# A nanobody against a HicB-like antitoxin, step by step

The target is a Secundilactobacillus protein containing a HicB-like antitoxin domain, and the sequence used may be just one domain of it.

Target: MQRVVYPAIFDPTAVINHIQVTVPDVPSVKVLGTNNADAVSKASDAIGKALAKTTEVPVPSAPFELTVEAGQSINFIVLDLDEYRESAN

The binder is a 125-residue nanobody, numbered sequentially along its chain rather than by an antibody scheme.

Starting design: QVQLQESGGGTVQPGGSLKLSCSAAPEIRDRLIDMGWFRQAPGQEREFVAGIYVLGGYTYYADSVKGRFTISRDNAMNAVYLQMNSVKAEDTAVYYCAAIVLPDGTGSYSYYKYWGQGTQVTVSS

The predicted pose of the binder on its target:
Amino acid sequence: MQRVVYPAIFDPTAVINHIQVTVPDVPSVKVLGTNNADAVSKASDAIGKALAKTTEVPVPSAPFELTVEAGQSINFIVLDLDEYRESAN
Amino acid sequence: QVQLQESGGGTVQPGGSLKLSCSAAPEIRDRLIDMGWFRQAPGQEREFVAGIYVLGGYTYYADSVKGRFTISRDNAMNAVYLQMNSVKAEDTAVYYCAAIVLPDGTGSYSYYKYWGQGTQVTVSS
């Protein structure tokens, strides 16, 4: 079981009534959730799908290396990559 | 209460070495994302020193301590260490252990949520 962690930027100001999530270490990931739990779930799924075909995963950025704007926050997404790699067989 | 406990502080001569330890209470062990060290000198803002991700063991350092300090983690003991070498007068501070954890259940995760009480390091001739 391979678990990974990535810092993610949560932005409740980008789209009304939504939380936009971007993941600097996995730039293809950009999702919209309707609340924090939904945003985490969608971000986790997008990261897993983006990394499913890779054996080498990006090194997570240090939390202080992320640039956040007013109203944004940093959260951490933890996921099990094996779930996505098994389905890719 | 979830607790972080620092130890190892004391007085050290310039150029000397000191090793700090921080242990995490059992209640947070399975939720740890990151542990790190911060420091605060009198009249100064608290500043980041070093951190380590639990998953993967990736380490990162403030520029002021790179090459002199090393952070490490003992997975079995859920402890984090800061090896301070070639210490300078400007390293005198209270050193705080801090942790990023997953919350109980689902939801957003805070930056450093838990903090130790601090341990004094004094670099003195």
């Amino acid at each position: 079981m391979q678990r990974v962690v990535y810092p993610a930027i949560f932005d409740p100001t980008a789209v009304i009534n939504h939380i936009q999530v971007t993941v600097p270490d996995v730039p293809s990931v950009k999702v919209l959730g309707t609340n924090n739990a939904d945003a985490v779930s969608k971000a986790s799924d997008a990261i897993g799908k983006a990394l499913a075909k890779t054996t080498e995963v990006p090194v997570p950025s240090a939390p202080f290396e992320l640039t956040v704007e007013a109203g944004q926050s940093i959260n951490f997404i933890v996921l099990d990559l094996d779930e996505y790699r098994e389905s890719a067989n | 209460q979830v607790q972080l406990q620092e130890s190892g502080g004391g007085t050290v001569q310039p150029g000397g070495s000191l090793k700090l330890s921080c242990s995490a209470a059992p209640e947070i062990r399975d939720r740890l994302i990151d542990m790190g060290w911060f420091r605060q000198a009198p009249g100064q803002e608290r500043e980041f020193v070093a951190g380590i991700y639990v998953l993967g063991g990736y380490t990162y350092y403030a520029d002021s301590v790179k090459g002199r300090f090393t952070i490490s983690r003992d997975n079995a003991m859920n402890a984090v260490y800061l090896q301070m070498n070639s210490v300078k007068a400007e390293d005198t501070a209270v050193y705080y252990c801090a942790a990023i954890v997953l919350p109980d259940g689902t939801g957003s995760y805070s930056y450093y949520k838990y903090w130790g009480q601090g341990t004094q390091v004094t670099v003195s001739s």

The site is largely nonpolar. It spans target strand residues R3 to V5 and I74 to V78, a loop from V59 to A62, and the helical P63 and F64. At the outset, the binder's CDR2 covers much of this surface, while I33 in CDR1 and I100 in CDR3 meet target F76. Framework residue F48 rests on target F64.

Every structure and effect here comes from comparing computed models, not from measurement. Each step alters the incumbent, the best design so far.

## 1. I100Q

Binder I100 packs against target F76. The predicted effect of I100Q on binding is strongly unfavorable. The variant has no reliable docked arrangement, plausibly because a polar amide is a poor partner for a phenyl ring.

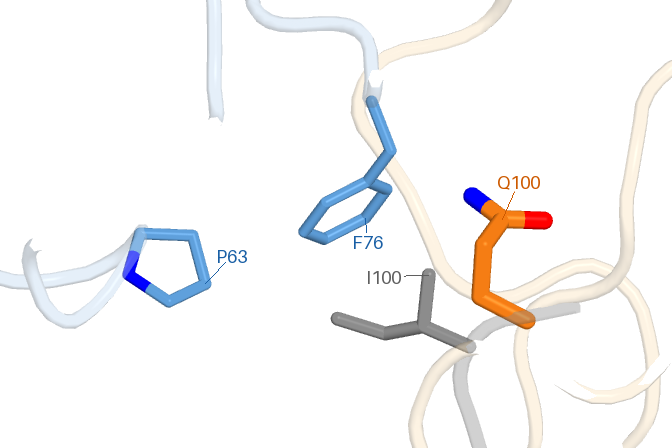
I100Q near target P63 and F76, with the old side chain gray, the new one orange and target residues blue. Dashes in these pictures mark polar contacts in a single prediction; the text counts only contacts that most of the models share.

## 2. Y53M, Y58M, Y109A and Y111W

Binder Y53 touches target V5, P60, P63 and F76 and hydrogen-bonds to the S61 backbone. Y58 covers target V59 and P60, Y109 grazes target I74 and N75, and Y111 meets target P63. The bottom line is much poorer predicted binding. No dependable pose emerges, and with four tyrosines replaced together, none can be singled out.

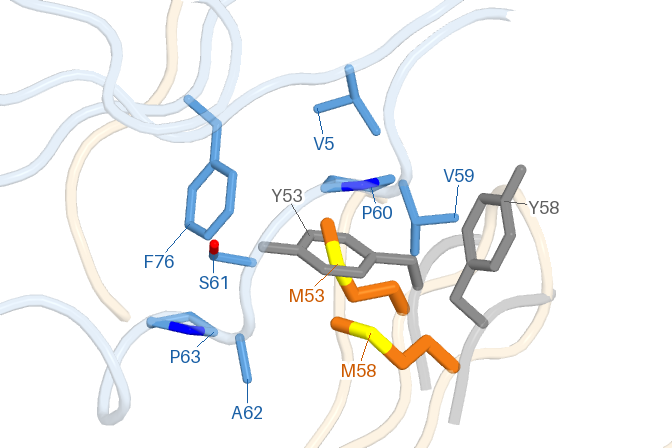
Y53M and Y58M near target V5, V59 to P63, and F76.

## 3. Y60P and L102T

Binder Y60 lies across target A62, P63 and F64, while L102 only brushes target V78. With both substitutions in place, predicted binding falls steeply. The binder's placement becomes uncertain. Proline removes a broad ring and may distort the backbone, though L102T could also contribute.

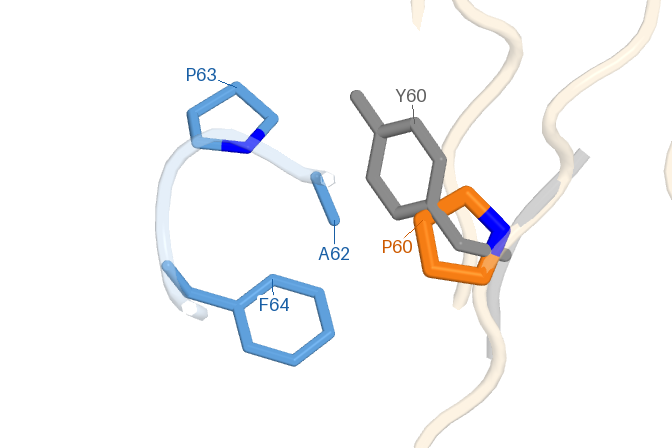
Y60P, overlaid on the earlier pose, near target A62, P63 and F64.

## 4. I100L

This substitution exchanges the binder isoleucine on target F76 for its isomer. Judged against the incumbent, I100L confers diminished predicted binding. Leucine still reaches F76, so the contacts leave the loss unexplained. Alongside step 1, it suggests that shape matters here as well as hydrophobicity.

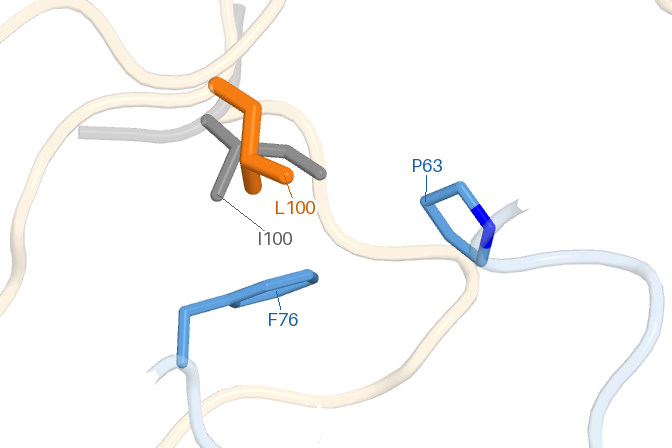
I100L near target P63 and F76.

## 5. Y53R, L55I, Y58F and Y60L

All four positions lie in CDR2. The three binder tyrosines cover the target from V59 to F64, with Y53 also reaching V5 and F76, and L55 touches target R3, V5 and V78. The predicted change in binding is a large decrease. No convincing complex forms. Arginine on a nonpolar patch is one possible cause, but the group cannot be separated.

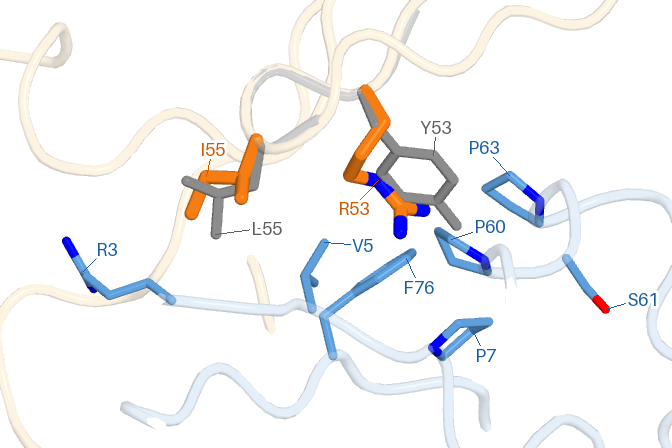
Y53R and L55I, overlaid on the earlier pose, near target R3, V5, P60, P63 and F76.

## 6. L55I

Now the binder leucine on target R3, V5 and V78 changes alone. The predicted effect on binding is favorable. Isoleucine keeps those partners and adds target V4, so branching nearer the backbone seems to fit this strand better. L55I joins the incumbent, a reminder that a losing group can hide a useful substitution.

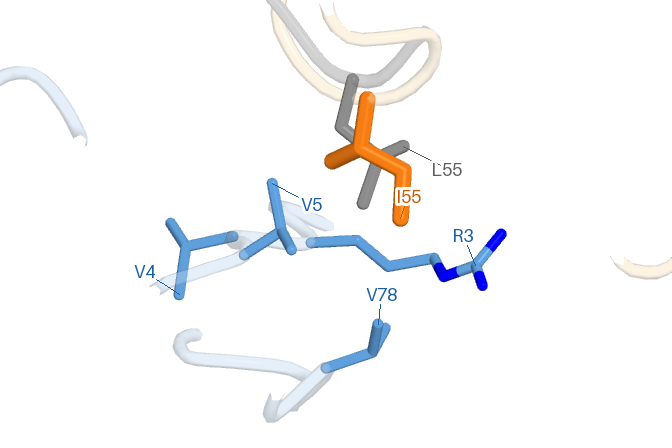
L55I near target R3, V4, V5 and V78.

## 7. L102W

In the new incumbent, binder L102 just skims target F76. The bottom line on L102W is poorer predicted binding. Tryptophan packs against target V78, yet the added contact does not pay. Its bulk may be awkward for CDR3.

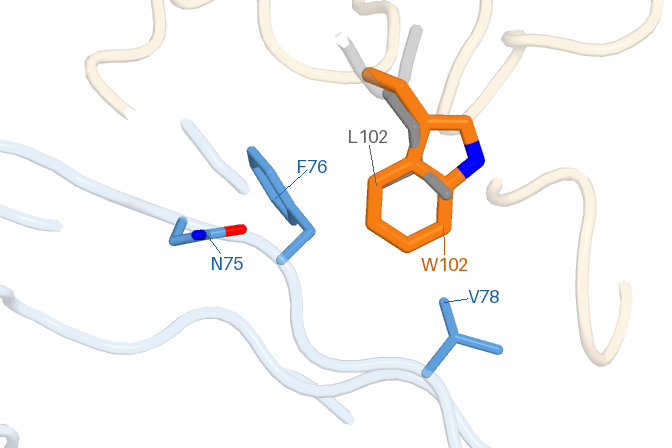
L102W near target N75, F76 and V78.

## 8. Y60W

Binder Y60 spans target A62, P63 and F64. With Y60W in place, predicted binding falls. The larger ring touches target S61, A62 and P63 but leaves F64, and giving up that aromatic partner is a likely cost.

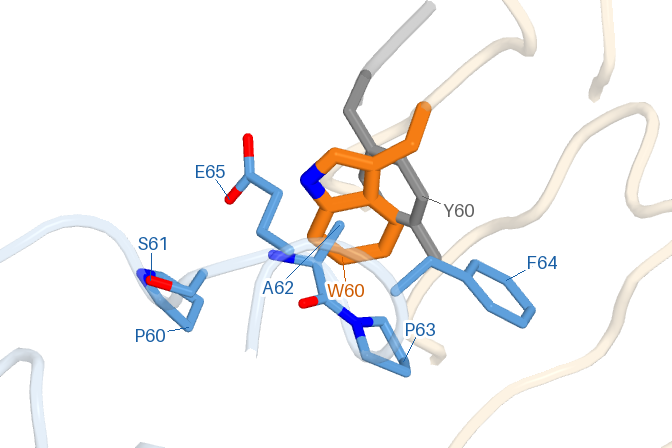
Y60W near target P60 to E65.

## 9. D34I, S108A, Y109P and S110G

Binder D34 in CDR1 grazes target P63, and the three CDR3 residues make no lasting contact. Judged against the incumbent, this set confers improved predicted binding.

The pose shifts. Binder I34 packs on target P63 and F76, P109 meets target N36, and the G110 backbone hydrogen-bonds to target N75, while A108 stays unengaged. Binder Y53, I100 and Y111 leave target P63, and Y111 gains F76. Replacing a charge beside nonpolar residues plausibly helps, as may a reshaped CDR3, but the credit is shared. All four are carried forward.

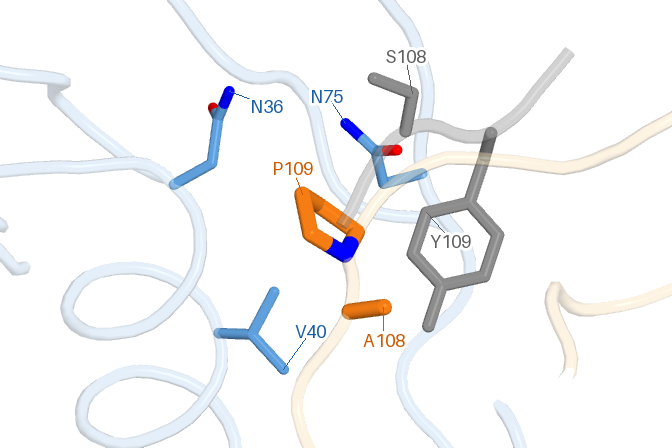
Y109P and S108A near target N36, V40 and N75, with the old binder overlaid on the new pose.

## 10. Y53W

Binder Y53 now touches target V5, P60 and F76 and retains its hydrogen bond to the S61 backbone. The predicted change in binding for Y53W is a decrease. Tryptophan adds target P7 and P63 but loses the hydrogen bond, which the extra packing apparently cannot repay.

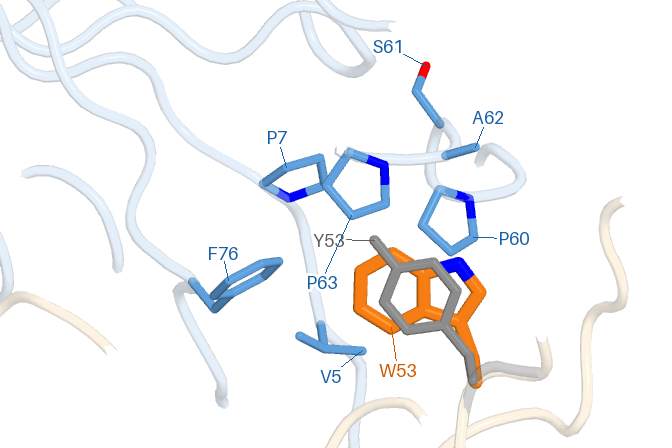
Y53W near target V5, P7, P60 to P63, and F76.

## 11. Y53R, Y58D, Y60W and L102N

Binder Y53 and Y58 flank target P60. Binder Y60 hydrogen-bonds to that proline's backbone and packs on target A62 and F64, while L102 brushes target F76 and V78. The predicted effect on binding is strongly unfavorable. The variant finds no trustworthy pose. Two new charges facing a nonpolar surface may be responsible, although Y60W has already cost something alone.

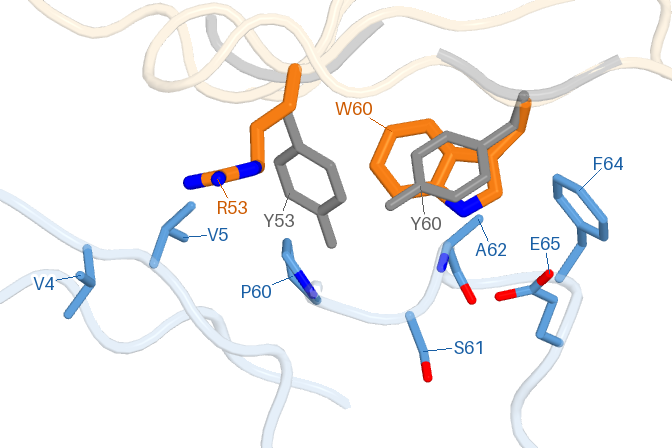
Y60W and Y53R, overlaid on the earlier pose, near target V5, P60, S61, A62 and F64.

## 12. I33L, I55L, Y60F and G110S

Binder I33 touches target F76, I55 covers target R3 to V5 and V78, and Y60 and G110 hydrogen-bond to target P60 and N75, respectively. The bottom line is poorer predicted binding.

Binder L33 keeps target F76, but L55 loses target V4 and V78, and Y53 leaves F76. Binder F60 packs on target A62 to F64 without the hydrogen bond, and S110 only grazes target N75. Several small losses probably add up.

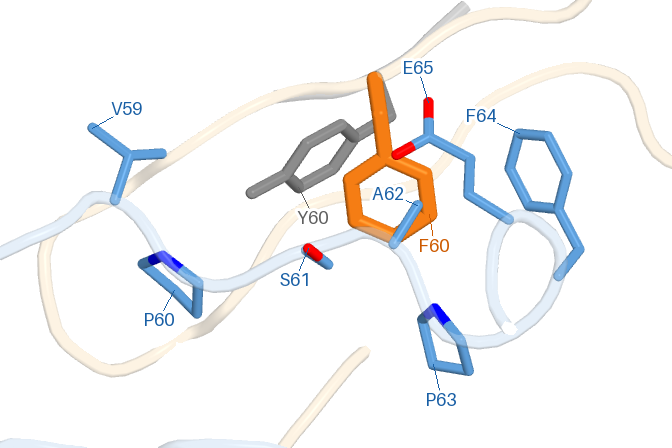
Y60F near target V59 to E65.

## 13. Y53W, Y58E, Y60F and P109N

The three binder tyrosines hold the target's V59 to F64 stretch, and P109 rests on target N36. With these substitutions in place, predicted binding stays about level, so the incumbent remains.

Binder W53 and F60 pack broadly but lack the tyrosine hydrogen bonds, E58 keeps only target V59, and N109 hardly reaches target N36. Binder G110 loses its bond, while the G107 backbone bonds to target N36 and N75 and L102 gains target F76. These gains may offset the losses.

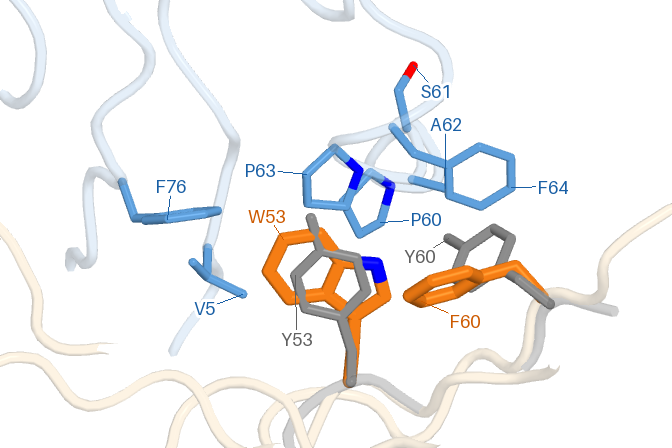
Y53W and Y60F near target V5, P60 to F64, and F76.

## 14. Y53L

Binder Y53 bridges target V5, P60 and F76 while bonding to the S61 backbone. Judged against the incumbent, Y53L confers greatly diminished predicted binding. Leucine keeps V5 and P60 but loses both F76 and the hydrogen bond. Binder F38 also displaces Y60 as a partner of target F64. Compared with tryptophan's smaller penalty, this suggests that aromatic reach and the hydroxyl both count.

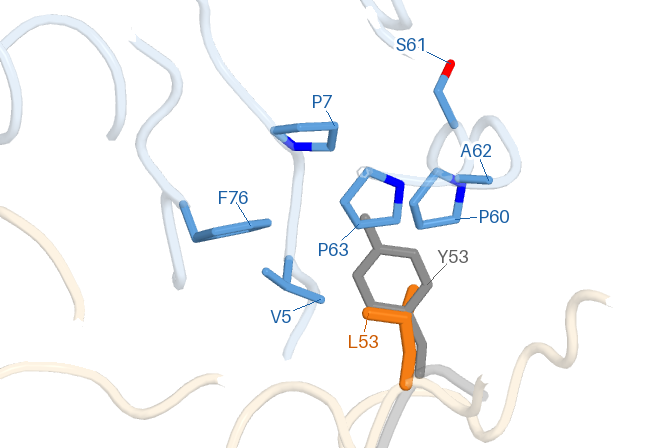
Y53L near target V5, P7, P60 to P63, and F76.

## 15. I33M and Y58F

Binder I33 sits on target F76, and Y58 on target V59 and P60. The predicted change in binding is a large decrease. Both replacements keep their partners, M33 adds target V5, and binder L102 gains F76, while binder Y60 loses target F64. These modest changes do not readily explain so large a drop, or show which substitution causes it.

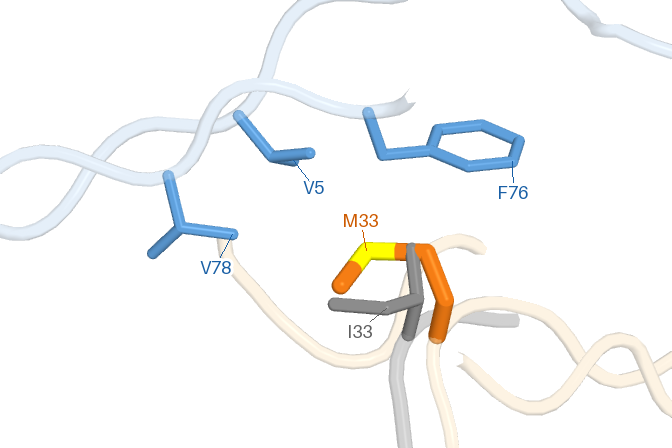
I33M near target V5, F76 and V78.

## 16. V54M and D104G

Neither binder V54 in CDR2 nor D104 in CDR3 touches the target consistently. The predicted effect of the pair on binding is favorable, and both enter the incumbent.

The new residues make no steady contact either. However, binder T106 and A108 now form backbone-to-backbone hydrogen bonds with target V78 and F76, as paired strands do. Binder Y60 gains target P63 but loses its hydrogen bond, I34 leaves target P63, and P109 leaves target N36. Glycine may let CDR3 bend into this pairing, though its effect is not isolated from that of V54M.

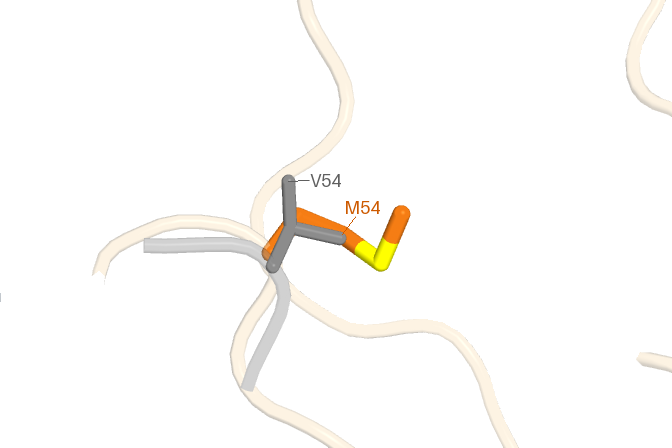
V54M, with no target residue close enough to be drawn.

## 17. I55L

Binder I55 touches target R3, V4, V5 and V78. The bottom line on restoring leucine is poorer predicted binding. L55 reaches only R3 and V5, and the backbone bonds from binder T106 and A108 vanish. Binder I34 regains target P63, and Y60 moves toward target P60 and S61. The result echoes step 6 and hints that isoleucine also supports the CDR3 pairing.

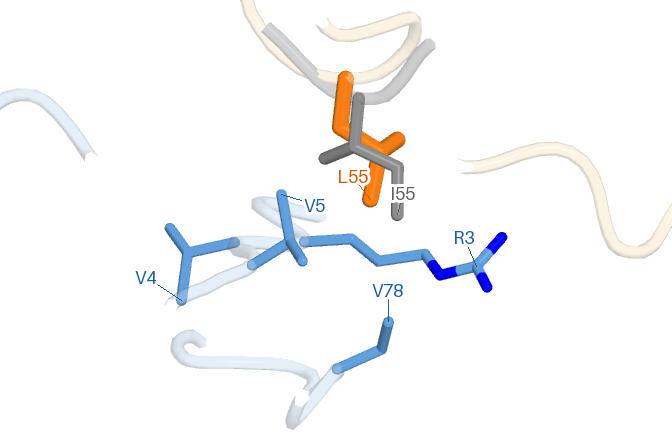
I55L near target R3, V4, V5 and V78.

## 18. I55V and A108S

Binder I55 reaches from target R3 to V78, and the A108 backbone pairs with target F76. With both substitutions in place, predicted binding falls sharply.

The pose shifts. Valine keeps target R3 to V5 but misses V78, S108 disengages, and binder T106 and G110 lose their backbone bonds to target V78 and I74. Binder I34, Y60 and Y111 pick up other contacts. The lost pairing is a likely cause, and either substitution could trigger it.

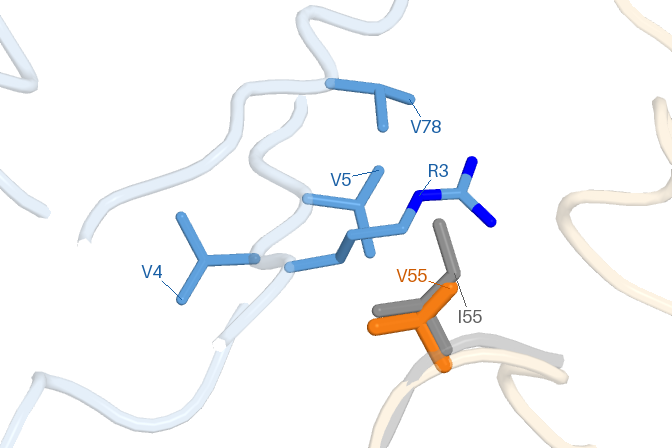
I55V near target R3, V4, V5 and V78.

## 19. I55F and T106W

Binder I55 and T106 both pack on target V78, with T106 also bonding to its backbone. Judged against the incumbent, the pair confers diminished predicted binding.

Both new rings touch target R3 and V78 in a shifted pose, but position 55 loses target V4 and V5, and the backbone bonds at 106 and 108 disappear. Binder Y53 leaves target F76, and I34 and F38 replace Y60 on target F64. Two bulky residues probably crowd this corner.

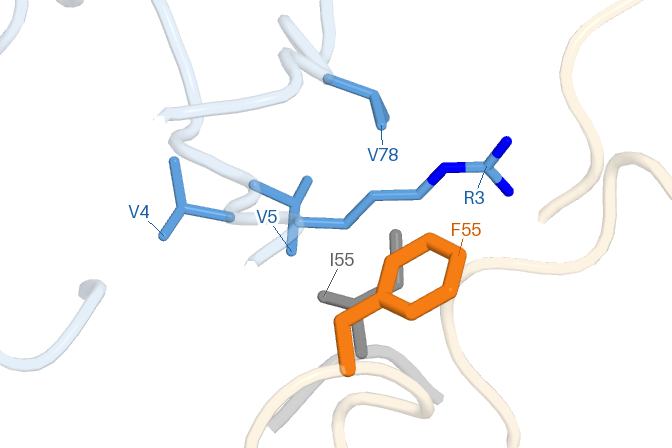
I55F near target R3, V4, V5 and V78.

## What this target wants

The best design comes from step 16 and carries D34I, V54M, L55I, D104G, S108A, Y109P and S110G. It is predicted to bind far better than the starting design, with a confidently modelled interface.

Final design: QVQLQESGGGTVQPGGSLKLSCSAAPEIRDRLIIMGWFRQAPGQEREFVAGIYMIGGYTYYADSVKGRFTISRDNAMNAVYLQMNSVKAEDTAVYYCAAIVLPGGTGAPGYYKYWGQGTQVTVSS

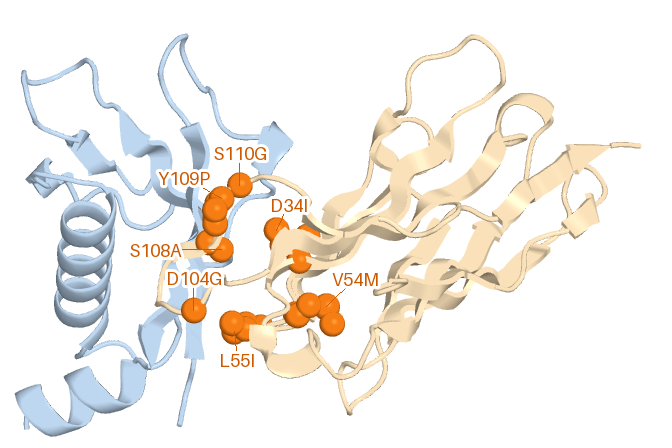
The final complex, with the target pale blue, the binder pale orange and side chains that differ from the start as orange spheres.

The predictions favor nonpolar side chains around target F76, supplied by isoleucines at binder 33, 34 and 100. They also favor isoleucine at binder 55, bridging target R3 to V5 and V78. Single substitutions support the choices at 55 and 100, whereas 33 and 34 change only in groups.

Along target V59 to F64, the models favor aromatic residues. Tyrosine at binder 53 combines packing with a hydrogen bond to the target S61 backbone, and Y60 covers target F64 alongside the untested F48. Binder Y58 covers target V59 and P60, though step 13 suggests some latitude in this region.

The predictions also favor a CDR3 whose backbone pairs with the target strand, through binder T106, A108 and G110 opposite target V78, F76 and I74. They argue against a polar residue at 100, a non-aromatic one at 53, tryptophan alone at 53, 60 or 102, and changes that disturb the backbone pairing.